# Designing a minibinder for glia maturation factor

The target is glia maturation factor: IESLVVCDVDEDLVKKLKEFRFRKETNNAAIVMKIDKDKQLVILDEEHEDISPDDLKDELPERQPRYPLNEQPYQHDDGRVSYPLCFIFSSPVGCRPEQQMMYAGSKNKLVQTVQLTKVFEIRNTEDLTEEWLREKLGFFR

The starting minibinder is: SREEFERYIKIFYEIYRNIIREIEEGGEYEEEAREELRELIEYAVKFLRERGYDITEEELLEELRRQ

The predicted pose of the binder on its target:
């Protein structure tokens, strides 16, 4: 087994992500995903109902990578409201290179498996804010 | 194989790019990011040599800069 492994996505997580993607609720919500090194799988870490991005950042480890997936309402300039699904690669400064390699190497497979289109990166968990997400989403107008 | 090597380099580059950006910004974490870069290069050279790719740190840095 190669020490750099592109991790598969756990089948239970794929099911959970599909349910999350098609949820009917209009509140803020998030799923945090992580890599289980021993199983070499991307798995569910935490699931949050009614959590703001500003509160979500406090749930992320400061020195370990994670894959948060956030859904929140976004109001467009014309008044229309959408609920974009934002994938965030959190790779804080100070993570071990082995962890960074596993998460960087597995990111694209996870994104492709779930067919996510809004993919962002942060290097400090404090950067994850509602304002930051709105700015990033505004770029896709 | 050459294709395998290039796949590893692309992944290392994604990490490298983020660290270099942090260093160039010169913010609060600049010194920590410089240590992170050193650790990445050491890890990557070891990783590649274990898989039969004879490479030095200088050669690895050249490959990363070419991305």
């Amino acid at each position: 087994i190669e020490s750099l492994v592109v991790c598969d996505v756990d089948e239970d997580l794929v099911k959970k992500l599909k349910e999350f993607r098609f949820r009917k609720e209009t509140n803020n919500a998030a799923i945090v995903m992580k890599i289980d090194k021993d199983k070499q799988l991307v798995i569910l870490d935490e699931e949050h109902e009614d959590i703001s991005p500003d509160d979500l950042k406090d749930e992320l480890p400061e020195r370990q990578p994670r894959y948060p997936l956030n859904e929140q309402p976004y109001q467009h300039d014309d008044g229309r409201v959408s609920y974009p699904l934002c994938f965030i690669f959190s790779s804080p400064v100070g993570c071990r290179p082995e962890q960074q390699m596993m998460y960087a190497g597995s990111k694209n497979k996870l994104v492709q498996t779930v067919q996510l289109t809004k993919v962002f990166e942060i290097r400090n968990t404090e950067d994850l804010t509602e304002e930051w997400l709105r700015e990033k989403l505004g770029f896709f107008r | 194989s050459r294709e395998e090597f290039e796949r590893y380099i692309k992944i290392f580059y994604e990490i490298y790019r983020n660290i270099i950006r942090e260093i160039e910004e010169g913010g609060e974490y600049e010194e920590e990011a410089r240590e992170e870069l050193r650790e990445l290069i050491e890890y990557a050279v070891k990783f590649l040599r274990e898989r039969g790719y004879d490479i030095t740190e200088e050669e690895l840095l050249e490959e990363l800069r070419r991305q």

All structures and binding outcomes here are computed predictions, and none comes from an experiment.

## I11K and E32N

What happens when binder Ile11 becomes lysine and Glu32 becomes asparagine?

Computed binding goes down. Ile11, in the first helix, rests against target Met101, Ala104 and Gly105, while Glu32, in the second, forms a salt bridge with target Arg63 and touches Val93. The variant cannot be placed reliably; a charge on a nonpolar patch, a missing bridge or both may be responsible.

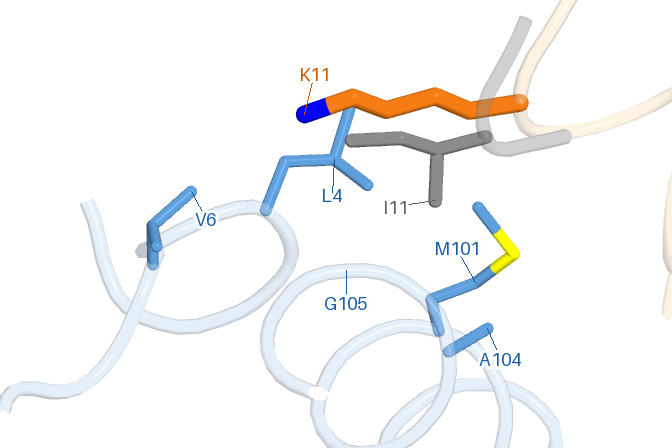
I11K near target Met101, Ala104 and Gly105, with the old side chain gray, the new one orange and target residues blue. These views use one predicted model apiece and draw its polar contacts as dashes; a bond that most other predictions lack is treated as absent in the text.

## I15D and Y43F

How does the starting design fare with aspartate at 15 and phenylalanine at 43?

The pair is expected to reduce affinity. Binder Ile15 lies against target Gln100, Met101 and Ala104, and binder Tyr43 against target Pro97, Glu98 and Met101. No dependable complex emerges. Burying a carboxylate seems costlier than removing a hydroxyl, so I15D is the likelier cause.

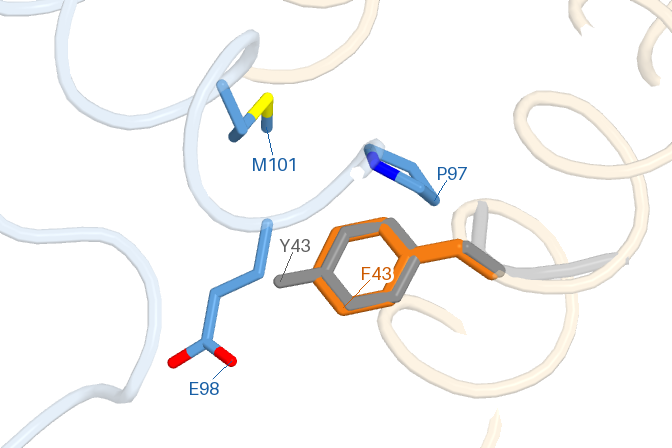
Y43F laid onto the earlier design's pose, beside target Pro97, Glu98 and Met101.

## E22D and Y43F

What if Y43F comes instead with a shorter acid at binder position 22?

This is a predicted gain, and both replacements carry forward. Glu22 touched target Val93, whereas Asp22 forms a salt bridge with target Arg123. Phe43 keeps the tyrosine's partners, and binder Glu36 picks up contact with Val93. The new bridge is a plausible reason, although the step does not separate the two replacements.

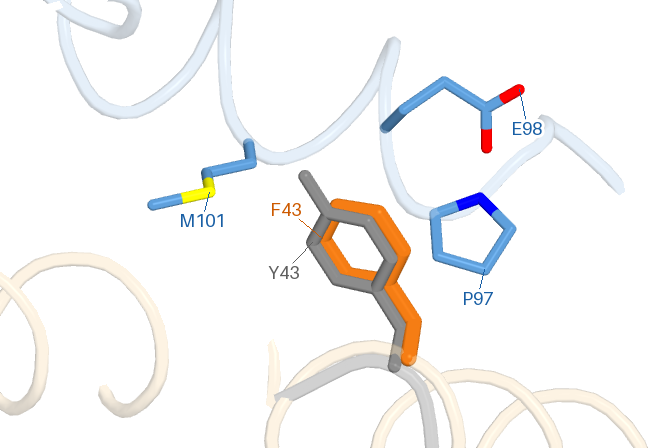
Y43F with target Pro97, Glu98 and Met101.

## Y8I and F43N

What comes of exchanging two binder rings, Tyr8 for isoleucine and Phe43 for asparagine?

The variant comes out far behind in the prediction, with no trustworthy placement. Tyr8 leaned on target Val5, and Phe43 covered target Pro97, Glu98 and Met101. A small polar amide probably cannot stand in for a broad ring, though either replacement could contribute.

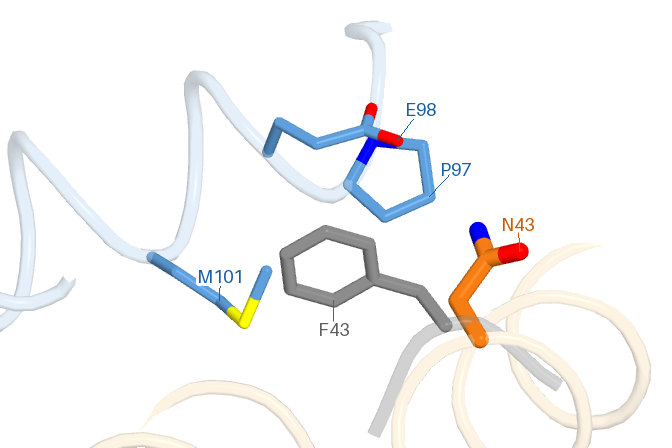
F43N beside target Pro97, Glu98 and Met101.

## I15L and E32D

How do two conservative binder replacements, leucine at 15 and aspartate at 32, perform?

Together they are expected to hurt. Leu15 still meets target Gln100, Met101 and Ala104, but Asp32 loses the salt bridge to target Arg63 and only grazes Val93. This suggests that position 32 needs reach as well as charge.

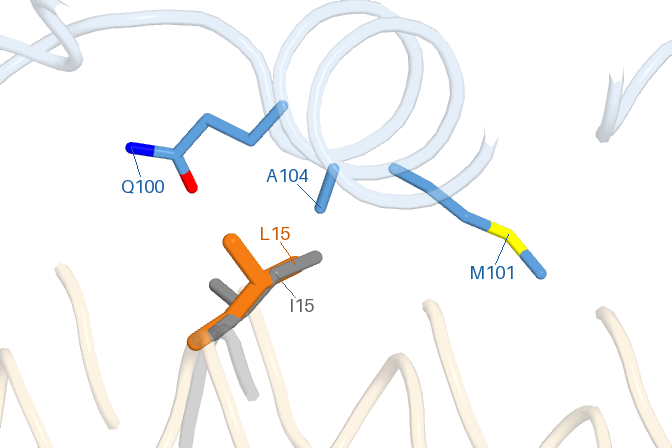
I15L among target Gln100, Met101 and Ala104.

## N18G and F43Y

What follows if binder Asn18 becomes glycine and position 43 returns to tyrosine?

Computed binding is about level, so the best design so far stands. Asn18 hydrogen-bonded to target Glu121 and touched Arg123; Gly18 instead bonds to Arg123 through its backbone. Tyr43 has the same partners as phenylalanine. Unless opposing effects cancel, neither the asparagine side chain nor the hydroxyl matters much.

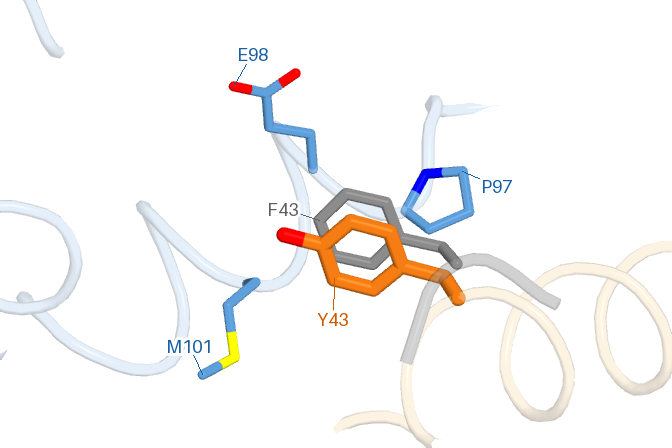
F43Y next to target Pro97, Glu98 and Met101.

## F43I

What does isoleucine alone do at binder position 43?

It brings a large predicted loss. The ring's packing against target Pro97, Glu98 and Met101 gives way to a complex too uncertain to read. Since isoleucine is also hydrophobic, this surface appears to need the size and flat face that phenylalanine and tyrosine share.

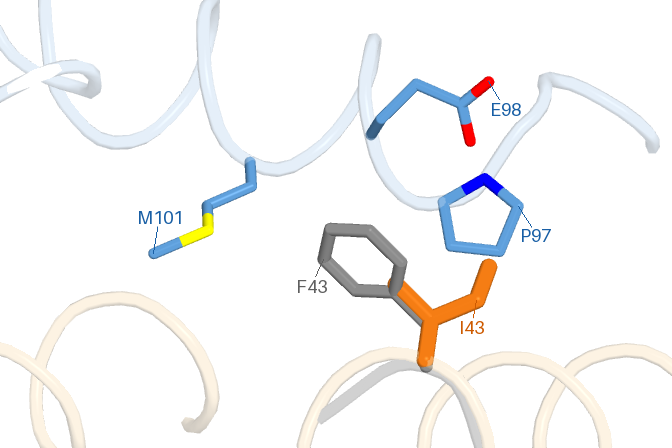
F43I overlaid on the earlier design's pose, with target Pro97, Glu98 and Met101.

## L40E

How does the binder respond to glutamate in place of Leu40, in its second helix?

Computed binding goes down sharply. Leu40 only brushes target Pro97, so its direct contacts hardly explain why the variant finds no settled position. A charge here may be poorly solvated or may disturb the binder's own packing.

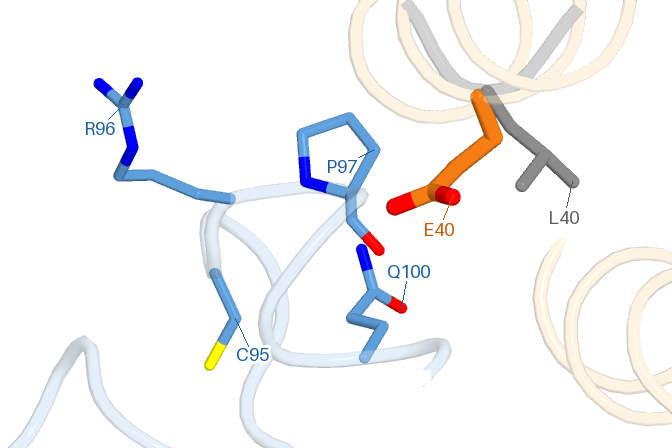
L40E laid onto the earlier design's pose, near target Cys95, Arg96, Pro97 and Gln100.

## N18H

Does histidine at binder position 18 help or hurt?

It is expected to hurt. His18 keeps asparagine's hydrogen bond to target Glu121 and its contact with Arg123, and adds packing on Glu121. However, binder Glu14 loses its salt bridge to target Lys107. The bulkier ring may shift the helix, so more local contact need not mean a better fit.

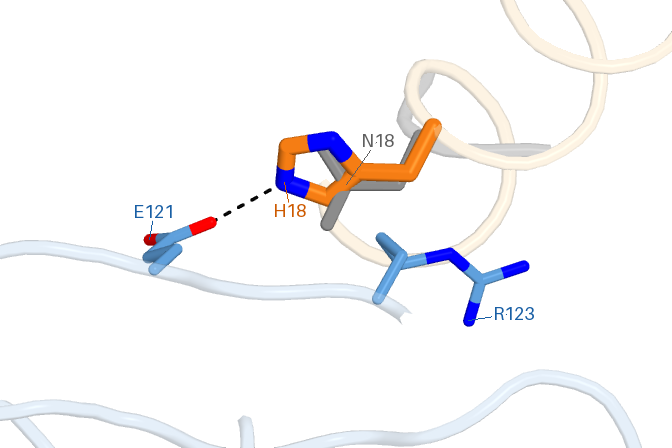
N18H with target Glu121 and Arg123.

## A33V

What is the effect of enlarging binder Ala33 to valine?

The replacement is expected to enhance affinity greatly, giving a new best design so far. Alanine scarcely reached target Val93 from the second helix, while valine packs against it. That nonpolar fit apparently outweighs a lost hydrogen bond between binder Tyr29 and target Asn124.

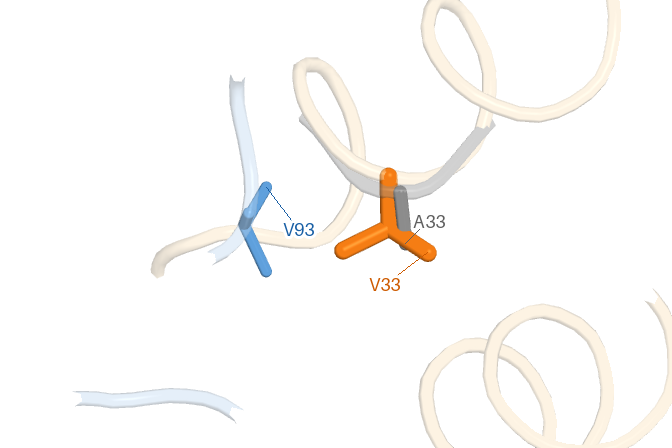
A33V beside target Val93.

## F12I and E36R

Where do isoleucine at 12 and arginine at 36 leave the binder?

It falls far behind in the prediction and has no reliable bound arrangement. Phe12 packed against target Met101, and Glu36 touched target Val93, hydrogen-bonded to Gln100 and paired with Arg123. Reversing that charge probably turns attraction into repulsion, though losing the ring may also cost.

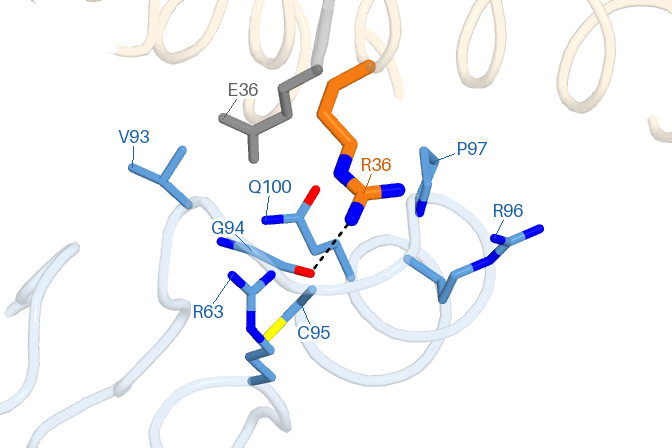
E36R among target Arg63, Val93, Pro97 and Gln100.

## I19V and V33L

What about shrinking binder Ile19 to valine while growing Val33 to leucine?

The predicted loss is large, and the binding geometry becomes uncertain. Ile19 made only glancing contact with target Arg123, while Val33 sat against target Val93. Leucine may overfill that space, or the smaller residue at 19 may loosen the binder's helices.

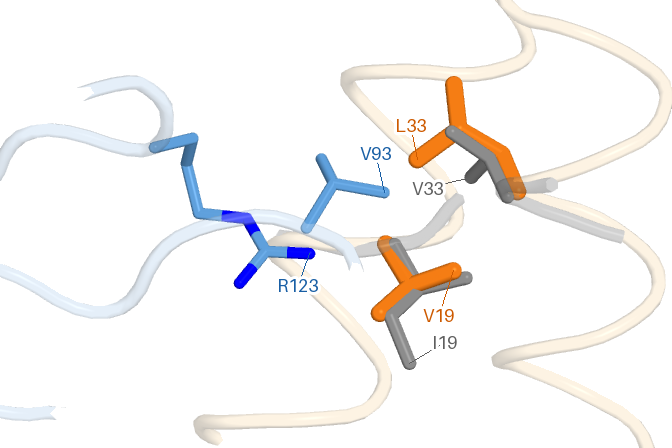
V33L and I19V with target Val93 and Arg123.

## F47K

How does lysine compare with phenylalanine at binder position 47?

It is expected to reduce affinity. Phe47, in the second helix, spanned target Val5 and Met101; Lys47 meets Ser3 instead. Binder Tyr8 also leaves Val5, gaining hydrogen bonds to target Ser3 and the Leu4 backbone. These polar contacts seem not to repay the lost hydrophobic packing.

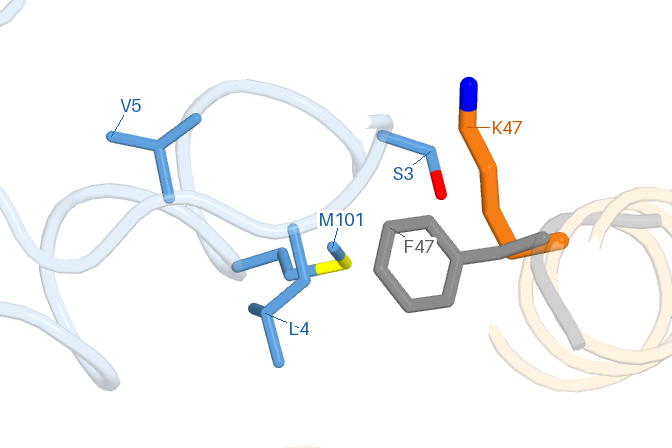
F47K near target Ser3, Leu4, Val5 and Met101.

## R7A and N18P

What results from alanine at 7 and proline at 18, both in the binder's first helix?

Computed binding goes up, and both are kept. Arg7 had no lasting contact, and Ala7 just grazes target Ile1. Pro18 still rests on target Arg123 but gives up the hydrogen bond to Glu121. Binder Tyr8 gains packing on target Ile1 and a hydrogen bond to Glu2, while binder Ile11 leaves target Met101 and binder Glu14 nears the like-charged Glu121. Proline usually strains a helix, and these mixed changes explain the result only partly.

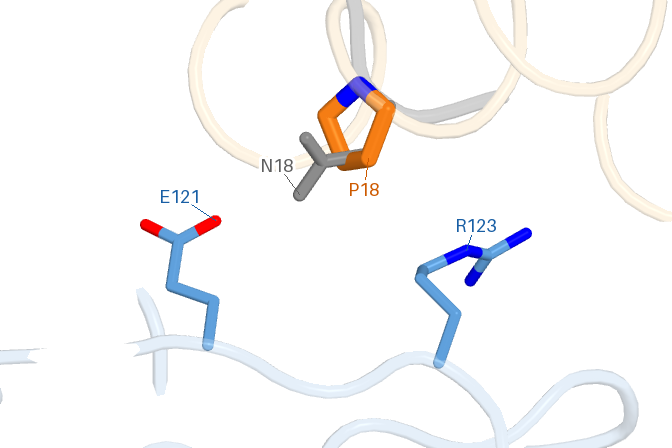
N18P beside target Glu121 and Arg123.

## E3R and V33S

Which way does the prediction move with arginine at binder position 3 and serine at 33?

It shows a loss. Position 3 has no steady partner before or after. Ser33 trades packing on target Val93 for a hydrogen bond to Arg123, and binder Arg51 loses its bridge to target Glu2. The binder gains contacts with target Met101 and Lys107, but these apparently fail to compensate.

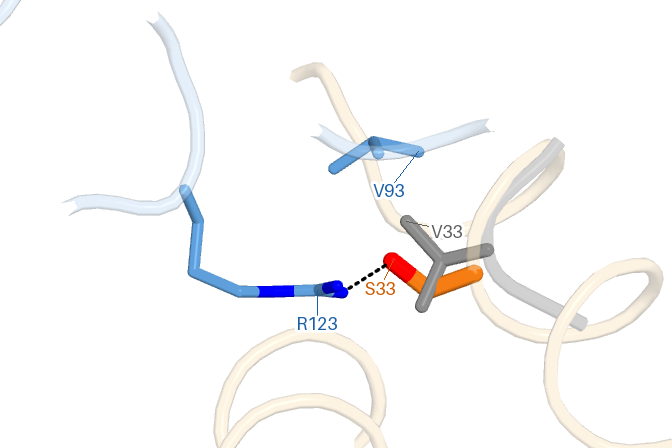
V33S with target Val93 and Arg123.

## I11A and I15M

What happens when binder Ile11 becomes alanine and Ile15 becomes methionine?

The pair is expected to hurt badly, leaving no credible placement. Between them, the isoleucines covered target Val5, Gln100, Met101, Ala104 and Gly105. Alanine may leave a gap and flexible methionine may fit less snugly, but their effects cannot be separated.

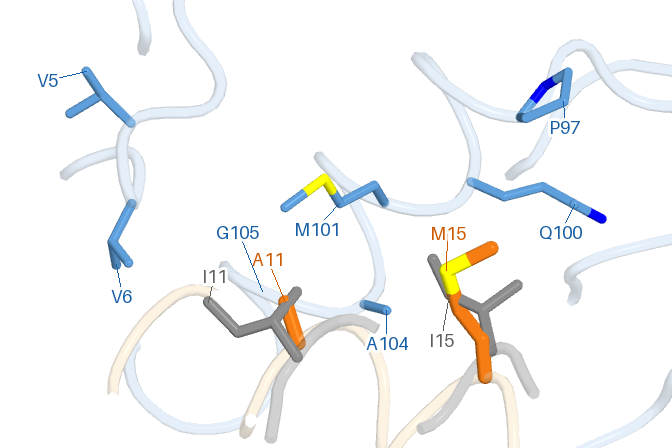
I11A and I15M near target Val5, Gln100, Met101, Ala104 and Gly105.

## The design with R7A, N18P, E22D, A33V and Y43F

The best design overall comes out far ahead of the start in the prediction, with a confidently modelled interface: SREEFEAYIKIFYEIYRPIIRDIEEGGEYEEEVREELRELIEFAVKFLRERGYDITEEELLEELRRQ

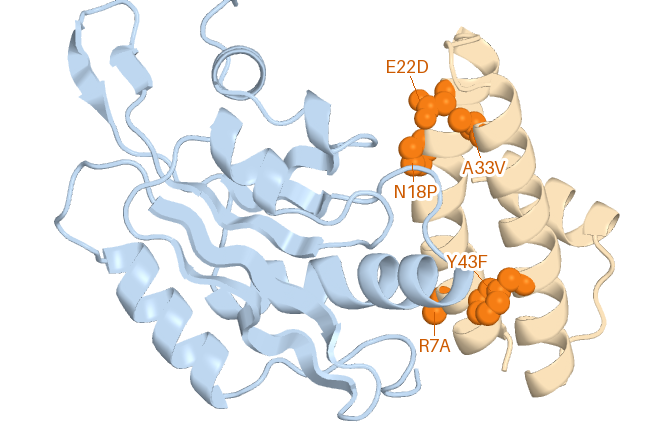
The final complex, with the target pale blue, the binder pale orange and side chains that differ from the start as orange spheres.

The predictions favor nonpolar cover over the target helix from Pro97 to Gly105: branched side chains at binder positions 11 and 15, an aromatic ring at 43, and phenylalanine at 47 and probably 12. Valine is the best of the residues tried at binder position 33, opposite target Val93.

Around this core they favor acids of suitable length, with binder Asp22 and Glu36 facing target Arg123 and binder Glu32 reaching target Arg63. Binder Tyr8 and Arg51 engage the target's N-terminus, and position 18 can do without a side-chain hydrogen bond.

They disfavor isoleucine at binder position 43, glutamate at 40, lysine at 47 and histidine at 18. Paired replacements also suggest avoiding charges at 11 and 15, a positive residue at 36, a shorter side chain at 32, and a larger or polar one at 33.